# Reading a nanobody interface with a DUF167 protein

The starting design is a 119-residue nanobody that sits against strands and neighbouring loops of a DUF167 domain-containing protein from Ferroplasma sp. Every structure and every verdict on binding here comes from prediction, not measurement.

Target sequence: MANYINVHVHRGKSGISPGKEWYDVYTMEPFENNRANRDIINQLSKYFNIDYRSIEIARGPTSRKKVIKIND

Starting nanobody: EVQLLESGGGLVQPGGSLRLSCAASGRTSGIIFMAWFRQAPGKERELVSEILDDGRTNYADSVKGRFTISRDNSKNTLYLQMNSLKPEDTAVYYCNAMVQRGRYSDSYWGQGTLVTVSS

This is the structural model for those sequences.
């Protein structure tokens, strides 16, 4: 069973802040799909204490607003 | 809960065009992403195009320049205009909606509509 979490990406010092309708995720990495997206996955892995391989970007890979799939 | 109903699939010759529609009903106010996916025989389902509630769009590289996603908010209907169709576009096309529930979303799928591109 998969869970979908809502992530809003911002430029800034690495960190995650749980907002009302989005997890606000901050990254200094370039917003090219591979670099920022990899950093976001790594941060979510640490934040939720889950294996990074369980995390994928389900929607919005080139958008600051994303839906992230977490496979349990 | 959201229900999605696709239409507009069919048989078309290479180079032809089709327009797919997806009517959304139910609790549609929370939709933050709508998307078209497709699944060809023996392959995994893949993202074709997506559109956010603010109108921003993304396309798979294989369809850029040929397909256009759009949404009519007054009718809660998602469209996919498919031009310059190729045999490789043959697939069942699925409508998807991500409905926001706080920091989480629920994913809803239509039943699909078949598109066949063949001589």
């Amino acid at each position: 069973m998969a869970n979908y979490i809502n992530v809003h990406v911002h430029r800034g010092k690495s960190g995650i802040s749980p907002g009302k309708e989005w997890y606000d995720v901050y990254t200094m990495e370039p917003f090219e799909n591979n670099r920022a997206n990899r950093d976001i996955i790594n941060q979510l892995s640490k934040y939720f204490n889950i294996d990074y391989r369980s995390i994928e970007i389900a929607r919005g890979p080139t958008s600051r607003k994303k839906v992230i799939k977490i496979n349990d | 809960e959201v229900q999605l109903l696709e239409s507009g699939g069919g048989l078309v010759q290479p180079g032809g065009s089709l327009r797919l529609s997806c009517a959304a009903s139910g609790r549609t106010s929370g939709i933050i992403f709508m998307a078209w996916f497709r699944q060809a025989p023996g392959k995994e389902r893949e993202l074709v195009s997506e559109i956010l509630d603010d109108g921003r769009t993304n396309y798979a590289d294989s369809v850029k320049g040929r397909f256009t996603i759009s949404r009519d908010n007054s009718k809660n209907t998602l469209y996919l205009q498919m031009n310059s169709l190729k045999p490789e576009d043959t697939a069942v096309y699925y409508c998807n909606a991500m409905v926001q529930r706080g920091r989480y979303s629920d994913s809803y799928w239509g039943q699909g509509t078949l598109v066949t591109v063949s001589s």

Numbering runs sequentially along each chain, without an antibody scheme. The binder's CDR3 loop pairs its backbone with target Tyr4 and Asn6, while binder Phe33, Phe37, Asn96 and Met98 gather around target Arg59. Each variant mutates the reference, the best binder so far, and is compared with it.

## The CDR3 tip and CDR1

What happens with Gly102Ser, where the glycine backbone hydrogen-bonds to target Asn6?

Prediction: The modelled interaction is about as strong, so the starting design remains the reference. Serine keeps that bond and adds one to the target's Lys20 backbone, while binder Arg56 bonds to target Ser63. Exposed hydrogen bonds may merely replace bonds to water.

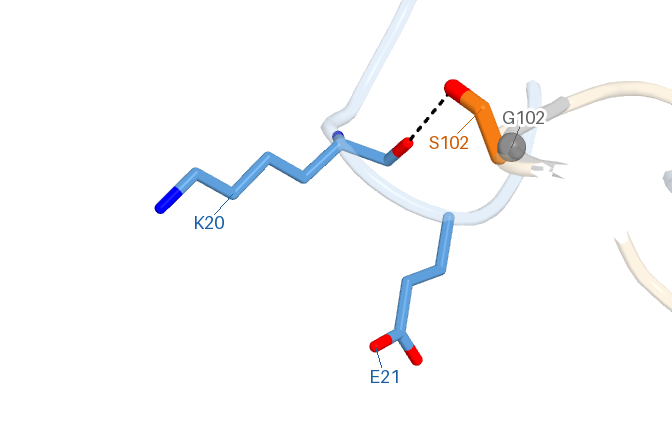
Gly102Ser beside target Lys20 and Glu21, with the old residue gray, the new one orange and target residues blue. Here and below, any dashes link polar atoms that lie close in one sampled model; the text counts only contacts that most of the models share.

Binder Ile32 only grazes target Asn6, Trp22 and Val67. What does Ile32Thr do?

Prediction: Predicted affinity rises, and Thr32 enters the reference. Threonine makes no lasting target contact, so the contacts leave the gain unexplained.

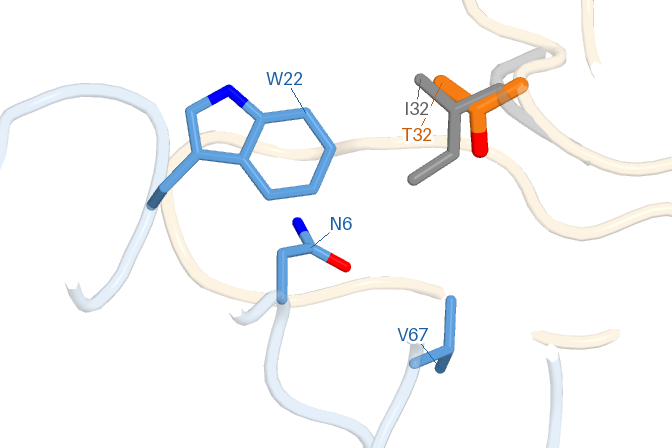
Ile32Thr with target Asn6, Trp22 and Val67.

Phe33Tyr adds a hydroxyl to a ring lying against target Arg59, Gly60, Lys66 and Val67. What follows?

Prediction: The modelled interaction gets weaker. Tyrosine hydrogen-bonds to Arg59 but packs against it alone. Binder Glu50 loses target Arg59 and Gly60, and binder Met98 loses Val67, suggesting that the hydroxyl unsettles a close fit.

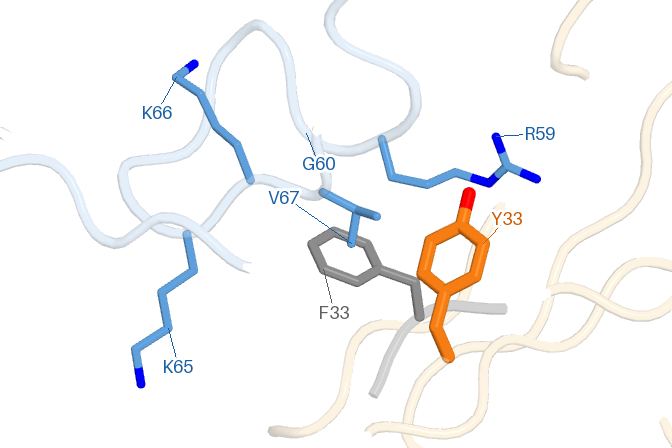
Phe33Tyr with target Arg59, Gly60 and Val67.

## Along the CDR3 strand

Binder Arg103 pairs backbones with target Asn6, bonds to the Gly19 backbone and rests against Pro18, Gly19, Trp22 and Tyr23. How does Arg103Lys compare?

Prediction: Computed affinity holds steady, and the reference keeps arginine. Lysine, also long and positive, reproduces these contacts.

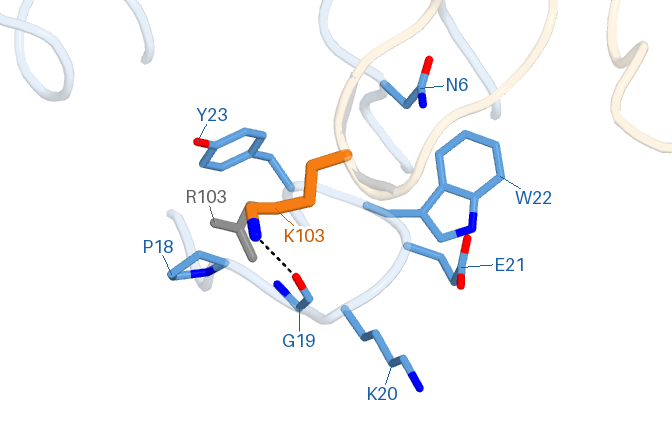
Arg103Lys with target Asn6 and Pro18 through Tyr23.

And Tyr104Arg, where tyrosine leans on target Ile5 and bonds through its backbone to Asn6?

Prediction: Expected affinity is much the same, and the reference stands. The Ile5 contact disappears but the backbone bond survives, suggesting that the ring contributes little.

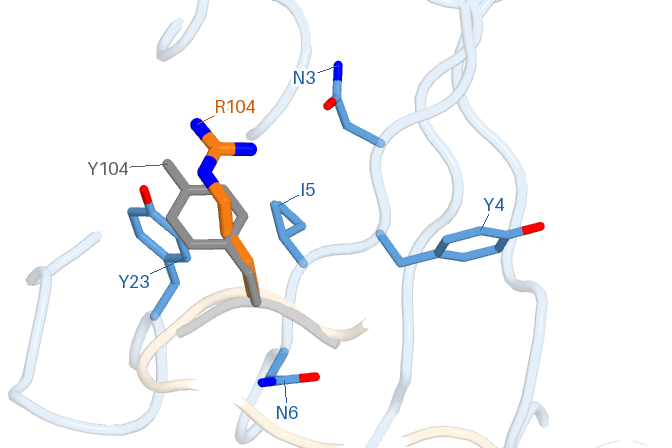
Tyr104Arg with target Tyr4, Ile5 and Asn6.

Gln100Asn shortens a side chain that touches target Asn6 and bonds to the Glu21 backbone. What is the effect?

Prediction: This is expected to reduce affinity. Asparagine hydrogen-bonds to both Asn6 and Glu21 but no longer packs against Asn6; glutamine's reach may fit better.

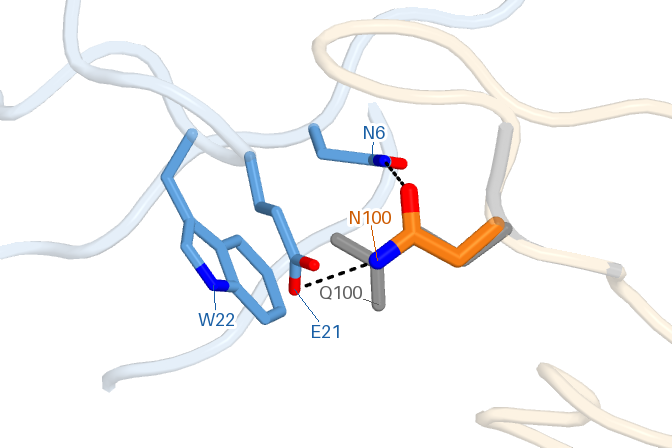
Gln100Asn with target Asn6, Glu21 and Trp22.

## Across the target's Arg59 and Asn6 patches

Consider Phe33Gln, Arg103Met and Ser105Phe together. The original residues meet, respectively, the target's Arg59 patch, its Pro18 to Tyr23 stretch, and its Tyr4 and Asn6. What results?

Prediction: Predicted affinity falls sharply, and the binder cannot be placed reliably. Lost packing or crowding could contribute, but this variant cannot separate the mutations.

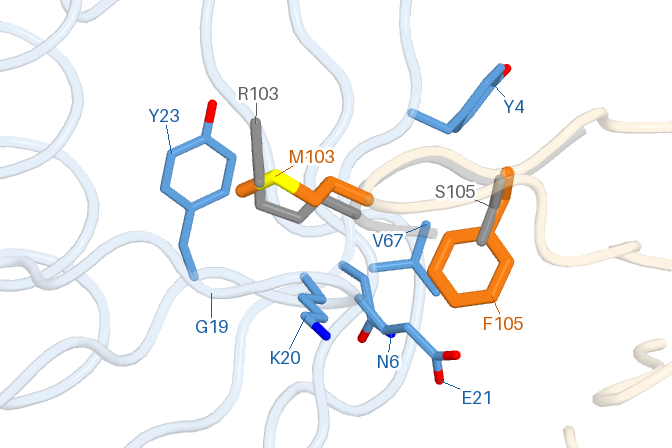
Arg103Met and Ser105Phe with target Tyr4, Asn6 and Tyr23.

Binder Ala35 brushes target Arg59, Asn58 brushes target Pro61 and Thr62, and Tyr104 contacts target Ile5 and Asn6. What comes of combining Ala35Gln, Asn58Leu and Tyr104Thr?

Prediction: The modelled interaction weakens. Gln35 packs and hydrogen-bonds with target Arg59, Leu58 skims Pro61, and Thr104 keeps the backbone bond. Binder Met98 loses target Val67, which may matter, though no single mutation can be blamed.

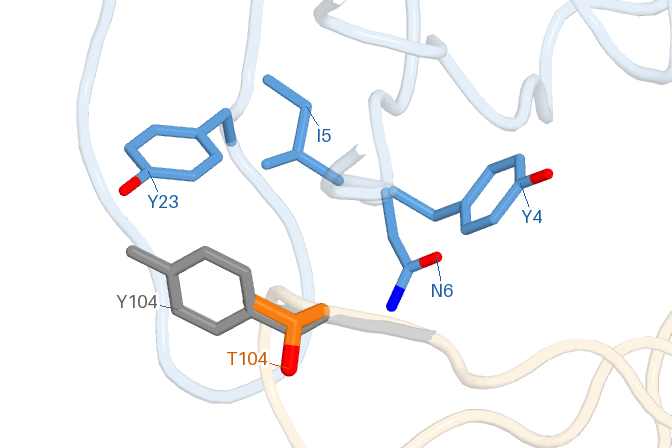
Tyr104Thr with target Tyr4, Ile5 and Asn6.

What about Phe33Gln alone, replacing the ring that spans target Arg59, Gly60, Lys66 and Val67?

Prediction: Computed affinity falls. Glutamine retains only Arg59, probably because a flexible polar chain cannot cover the surface as a flat ring does.

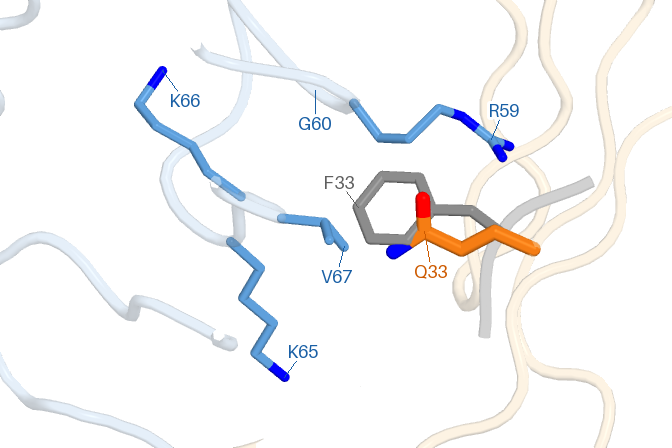
Phe33Gln with target Arg59, Gly60 and Val67.

Gln100Tyr puts a ring where glutamine meets target Asn6 and the Glu21 backbone. How does it fare?

Prediction: The mutation is expected to reduce affinity. Tyrosine still touches Asn6, but the Glu21 bond goes, and binder Phe33 loses target Gly60. Glutamine seems to combine packing and bonding in a way neither replacement does.

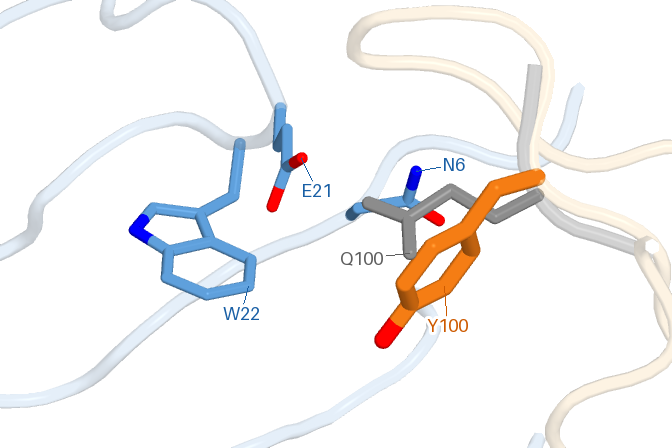
Gln100Tyr with target Asn6, Glu21 and Trp22.

Binder Arg103 lies along target Pro18 to Tyr23, Ser105 bonds to target Tyr4 and Asn6, and Ser107 touches that same Tyr4. What do Arg103Lys, Ser105Thr and Ser107Ala do together?

Prediction: The modelled interaction gets much weaker. Lys103 gains a backbone bond to target Lys20 but loses Pro18 and the Gly19 bond. Thr105 adds packing against target Tyr4 and Val67, and Ala107 keeps Tyr4. Further away, binder Phe33 loses target Gly60, and Glu50 loses Gly60 and Arg59. Since lysine alone is tolerated, the serine replacements or the combination may shift the binder.

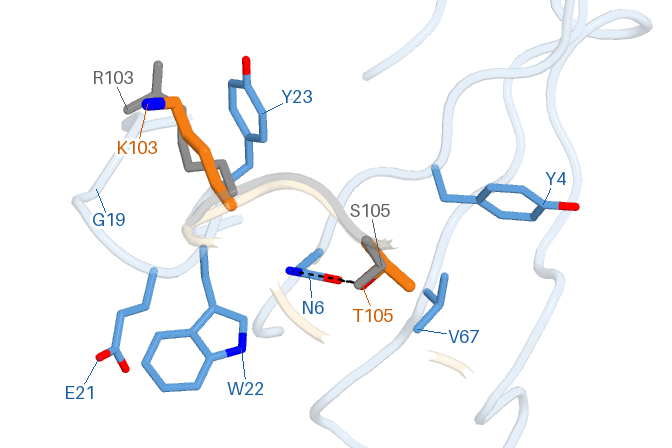
Arg103Lys and Ser105Thr with target Tyr4, Asn6, Trp22 and Val67.

## The CDR2 rim and CDR3 side chains

Binder Arg56 makes only glancing contact with target Ser63. What does Arg56Leu bring?

Prediction: The modelled interaction gets stronger, and Leu56 is carried forward. Leucine has no persistent target contact in this variant, so the contacts offer no clear reason.

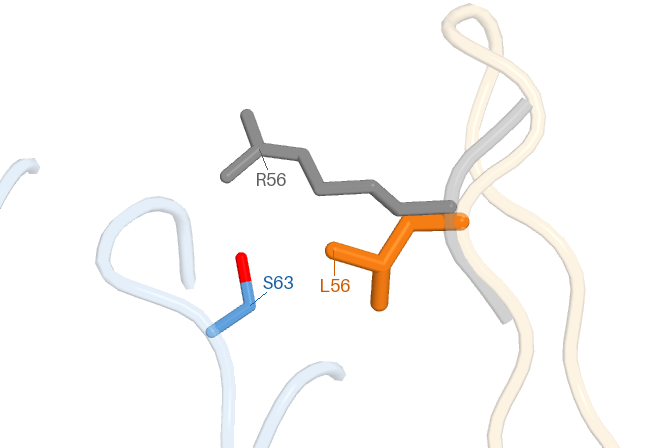
Arg56Leu with target Ser63.

How does Tyr104Ile behave, replacing the residue that contacts target Ile5 and Asn6?

Prediction: Predicted affinity hardly moves, leaving the reference unchanged. Again the Ile5 packing goes and the backbone bond to Asn6 stays.

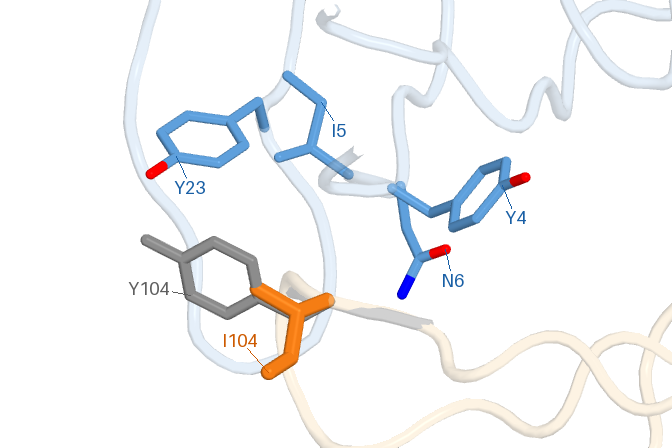
Tyr104Ile with target Tyr4, Ile5 and Asn6.

In this reference, binder Arg103 touches target Glu21 as well as Asn6, Pro18, Gly19, Trp22 and Tyr23. What does Arg103Lys do here?

Prediction: Expected affinity stays level, and the mutation is not kept. Lysine preserves the contacts and adds a backbone bond with target Lys20, to no evident benefit.

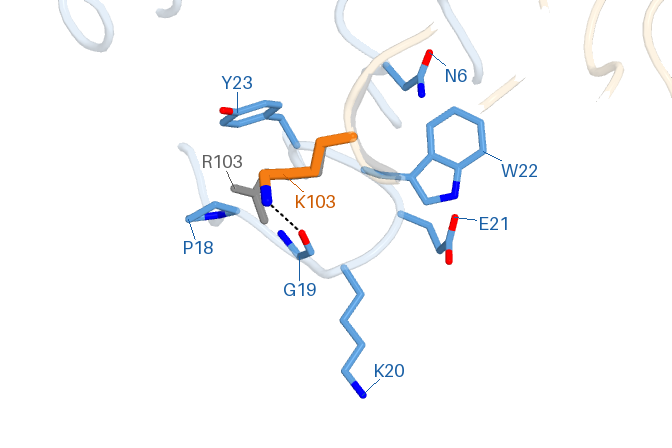
Arg103Lys with target Asn6 and Pro18 through Tyr23.

Binder Leu52 lightly touches target Ser63 and Lys65. What if Leu52Ser joins Arg103Lys and Tyr104Ile, at the positions bonded to target Asn6?

Prediction: The combination is expected to enhance affinity, and all three enter the reference. Ser52 has no stable target contact, Lys103 and Ile104 keep their Asn6 bonds, and binder Gln100 gains packing against target Trp22. The other two mutations are neutral alone, which points to Leu52Ser or a joint effect.

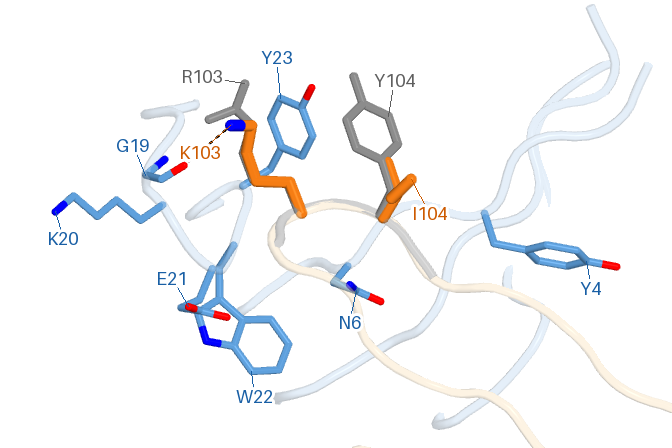
Arg103Lys and Tyr104Ile with target Asn6, Trp22 and Tyr23.

## Around target Arg59

Binder Phe33 covers target Arg59, Gly60 and Val67; Met98 meets target Tyr4, Arg59 and Val67; Gly102 bonds to target Asn6. What follows from Phe33Glu, Met98Tyr and Gly102Asn?

Prediction: Computed affinity drops steeply, and no dependable binding arrangement emerges. Glutamate could in principle pair with Arg59, but disrupted nonpolar packing may outweigh that. The individual effects remain unresolved.

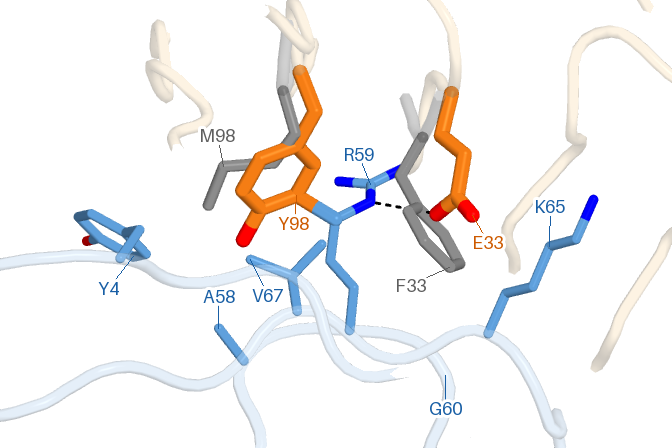
Met98Tyr and Phe33Glu with target Tyr4, Arg59 and Val67.

Binder Asn96 hydrogen-bonds to target Arg59. What happens with Asn96Val?

Prediction: The modelled interaction becomes far weaker. Valine's side chain cannot accept a hydrogen bond and scarcely reaches Arg59, probably leaving that charged group short of a polar partner.

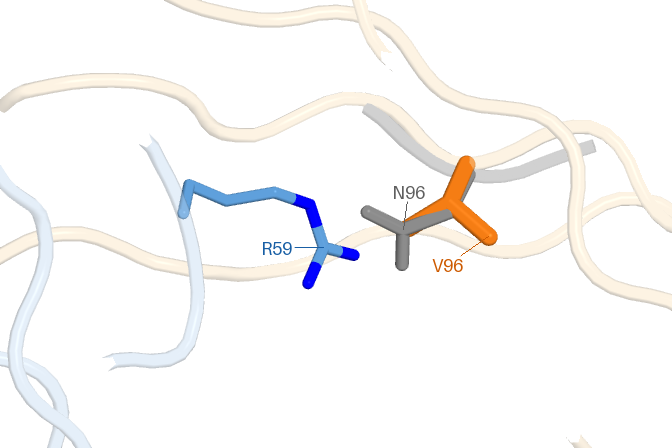
Asn96Val with target Arg59.

And Phe33Ile, which puts a branched hydrophobic chain in place of the ring on target Arg59, Gly60 and Val67?

Prediction: Predicted affinity falls a long way. Isoleucine holds only Arg59, and binder Met98 loses target Val67, although binder Lys103 gains target Glu21. The ring's shape appears to matter beyond its hydrophobicity.

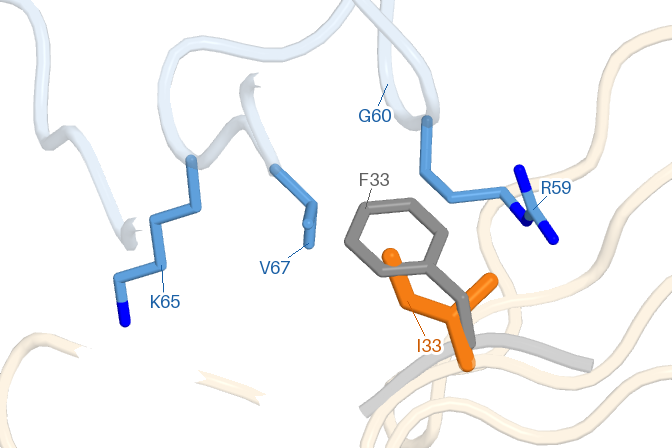
Phe33Ile with target Arg59, Gly60 and Val67.

## The whole interface

The best design carries Ile32Thr, Leu52Ser, Arg56Leu, Arg103Lys and Tyr104Ile. Its predicted affinity is far above the start's, and its interface is modelled with confidence. Here binder Leu56 rests against target Ser63, and binder Asn58 touches target Pro61 and bonds to Thr62.

Final nanobody: EVQLLESGGGLVQPGGSLRLSCAASGRTSGITFMAWFRQAPGKERELVSEISDDGLTNYADSVKGRFTISRDNSKNTLYLQMNSLKPEDTAVYYCNAMVQRGKISDSYWGQGTLVTVSS

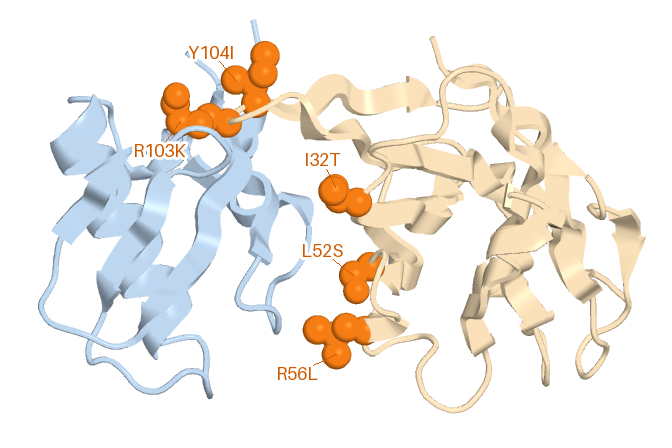
The final complex, with the target pale blue, the binder pale orange and side chains that differ from the start as orange spheres.

So what does this target want? Around its Arg59, the predictions favor a binder with a plain phenyl ring at 33 and a hydrogen-bond acceptor, asparagine, at 96, accompanied by Phe37, Glu50 and Met98. Along its Tyr4 and Asn6, they favor CDR3 backbone pairing, glutamine at 100 and a long positive side chain at 103, while 104 accepts varied side chains. Serines at binder 105 and 107 are the cautious choice, although they are changed only in combinations.

The predicted gains all involve loosely contacting binder positions, 32, 52 and 56, for reasons the contacts do not settle. The predictions therefore favor exploring that rim, and argue against replacing binder Phe33, Asn96 or Gln100, or giving up established packing for an extra hydrogen bond.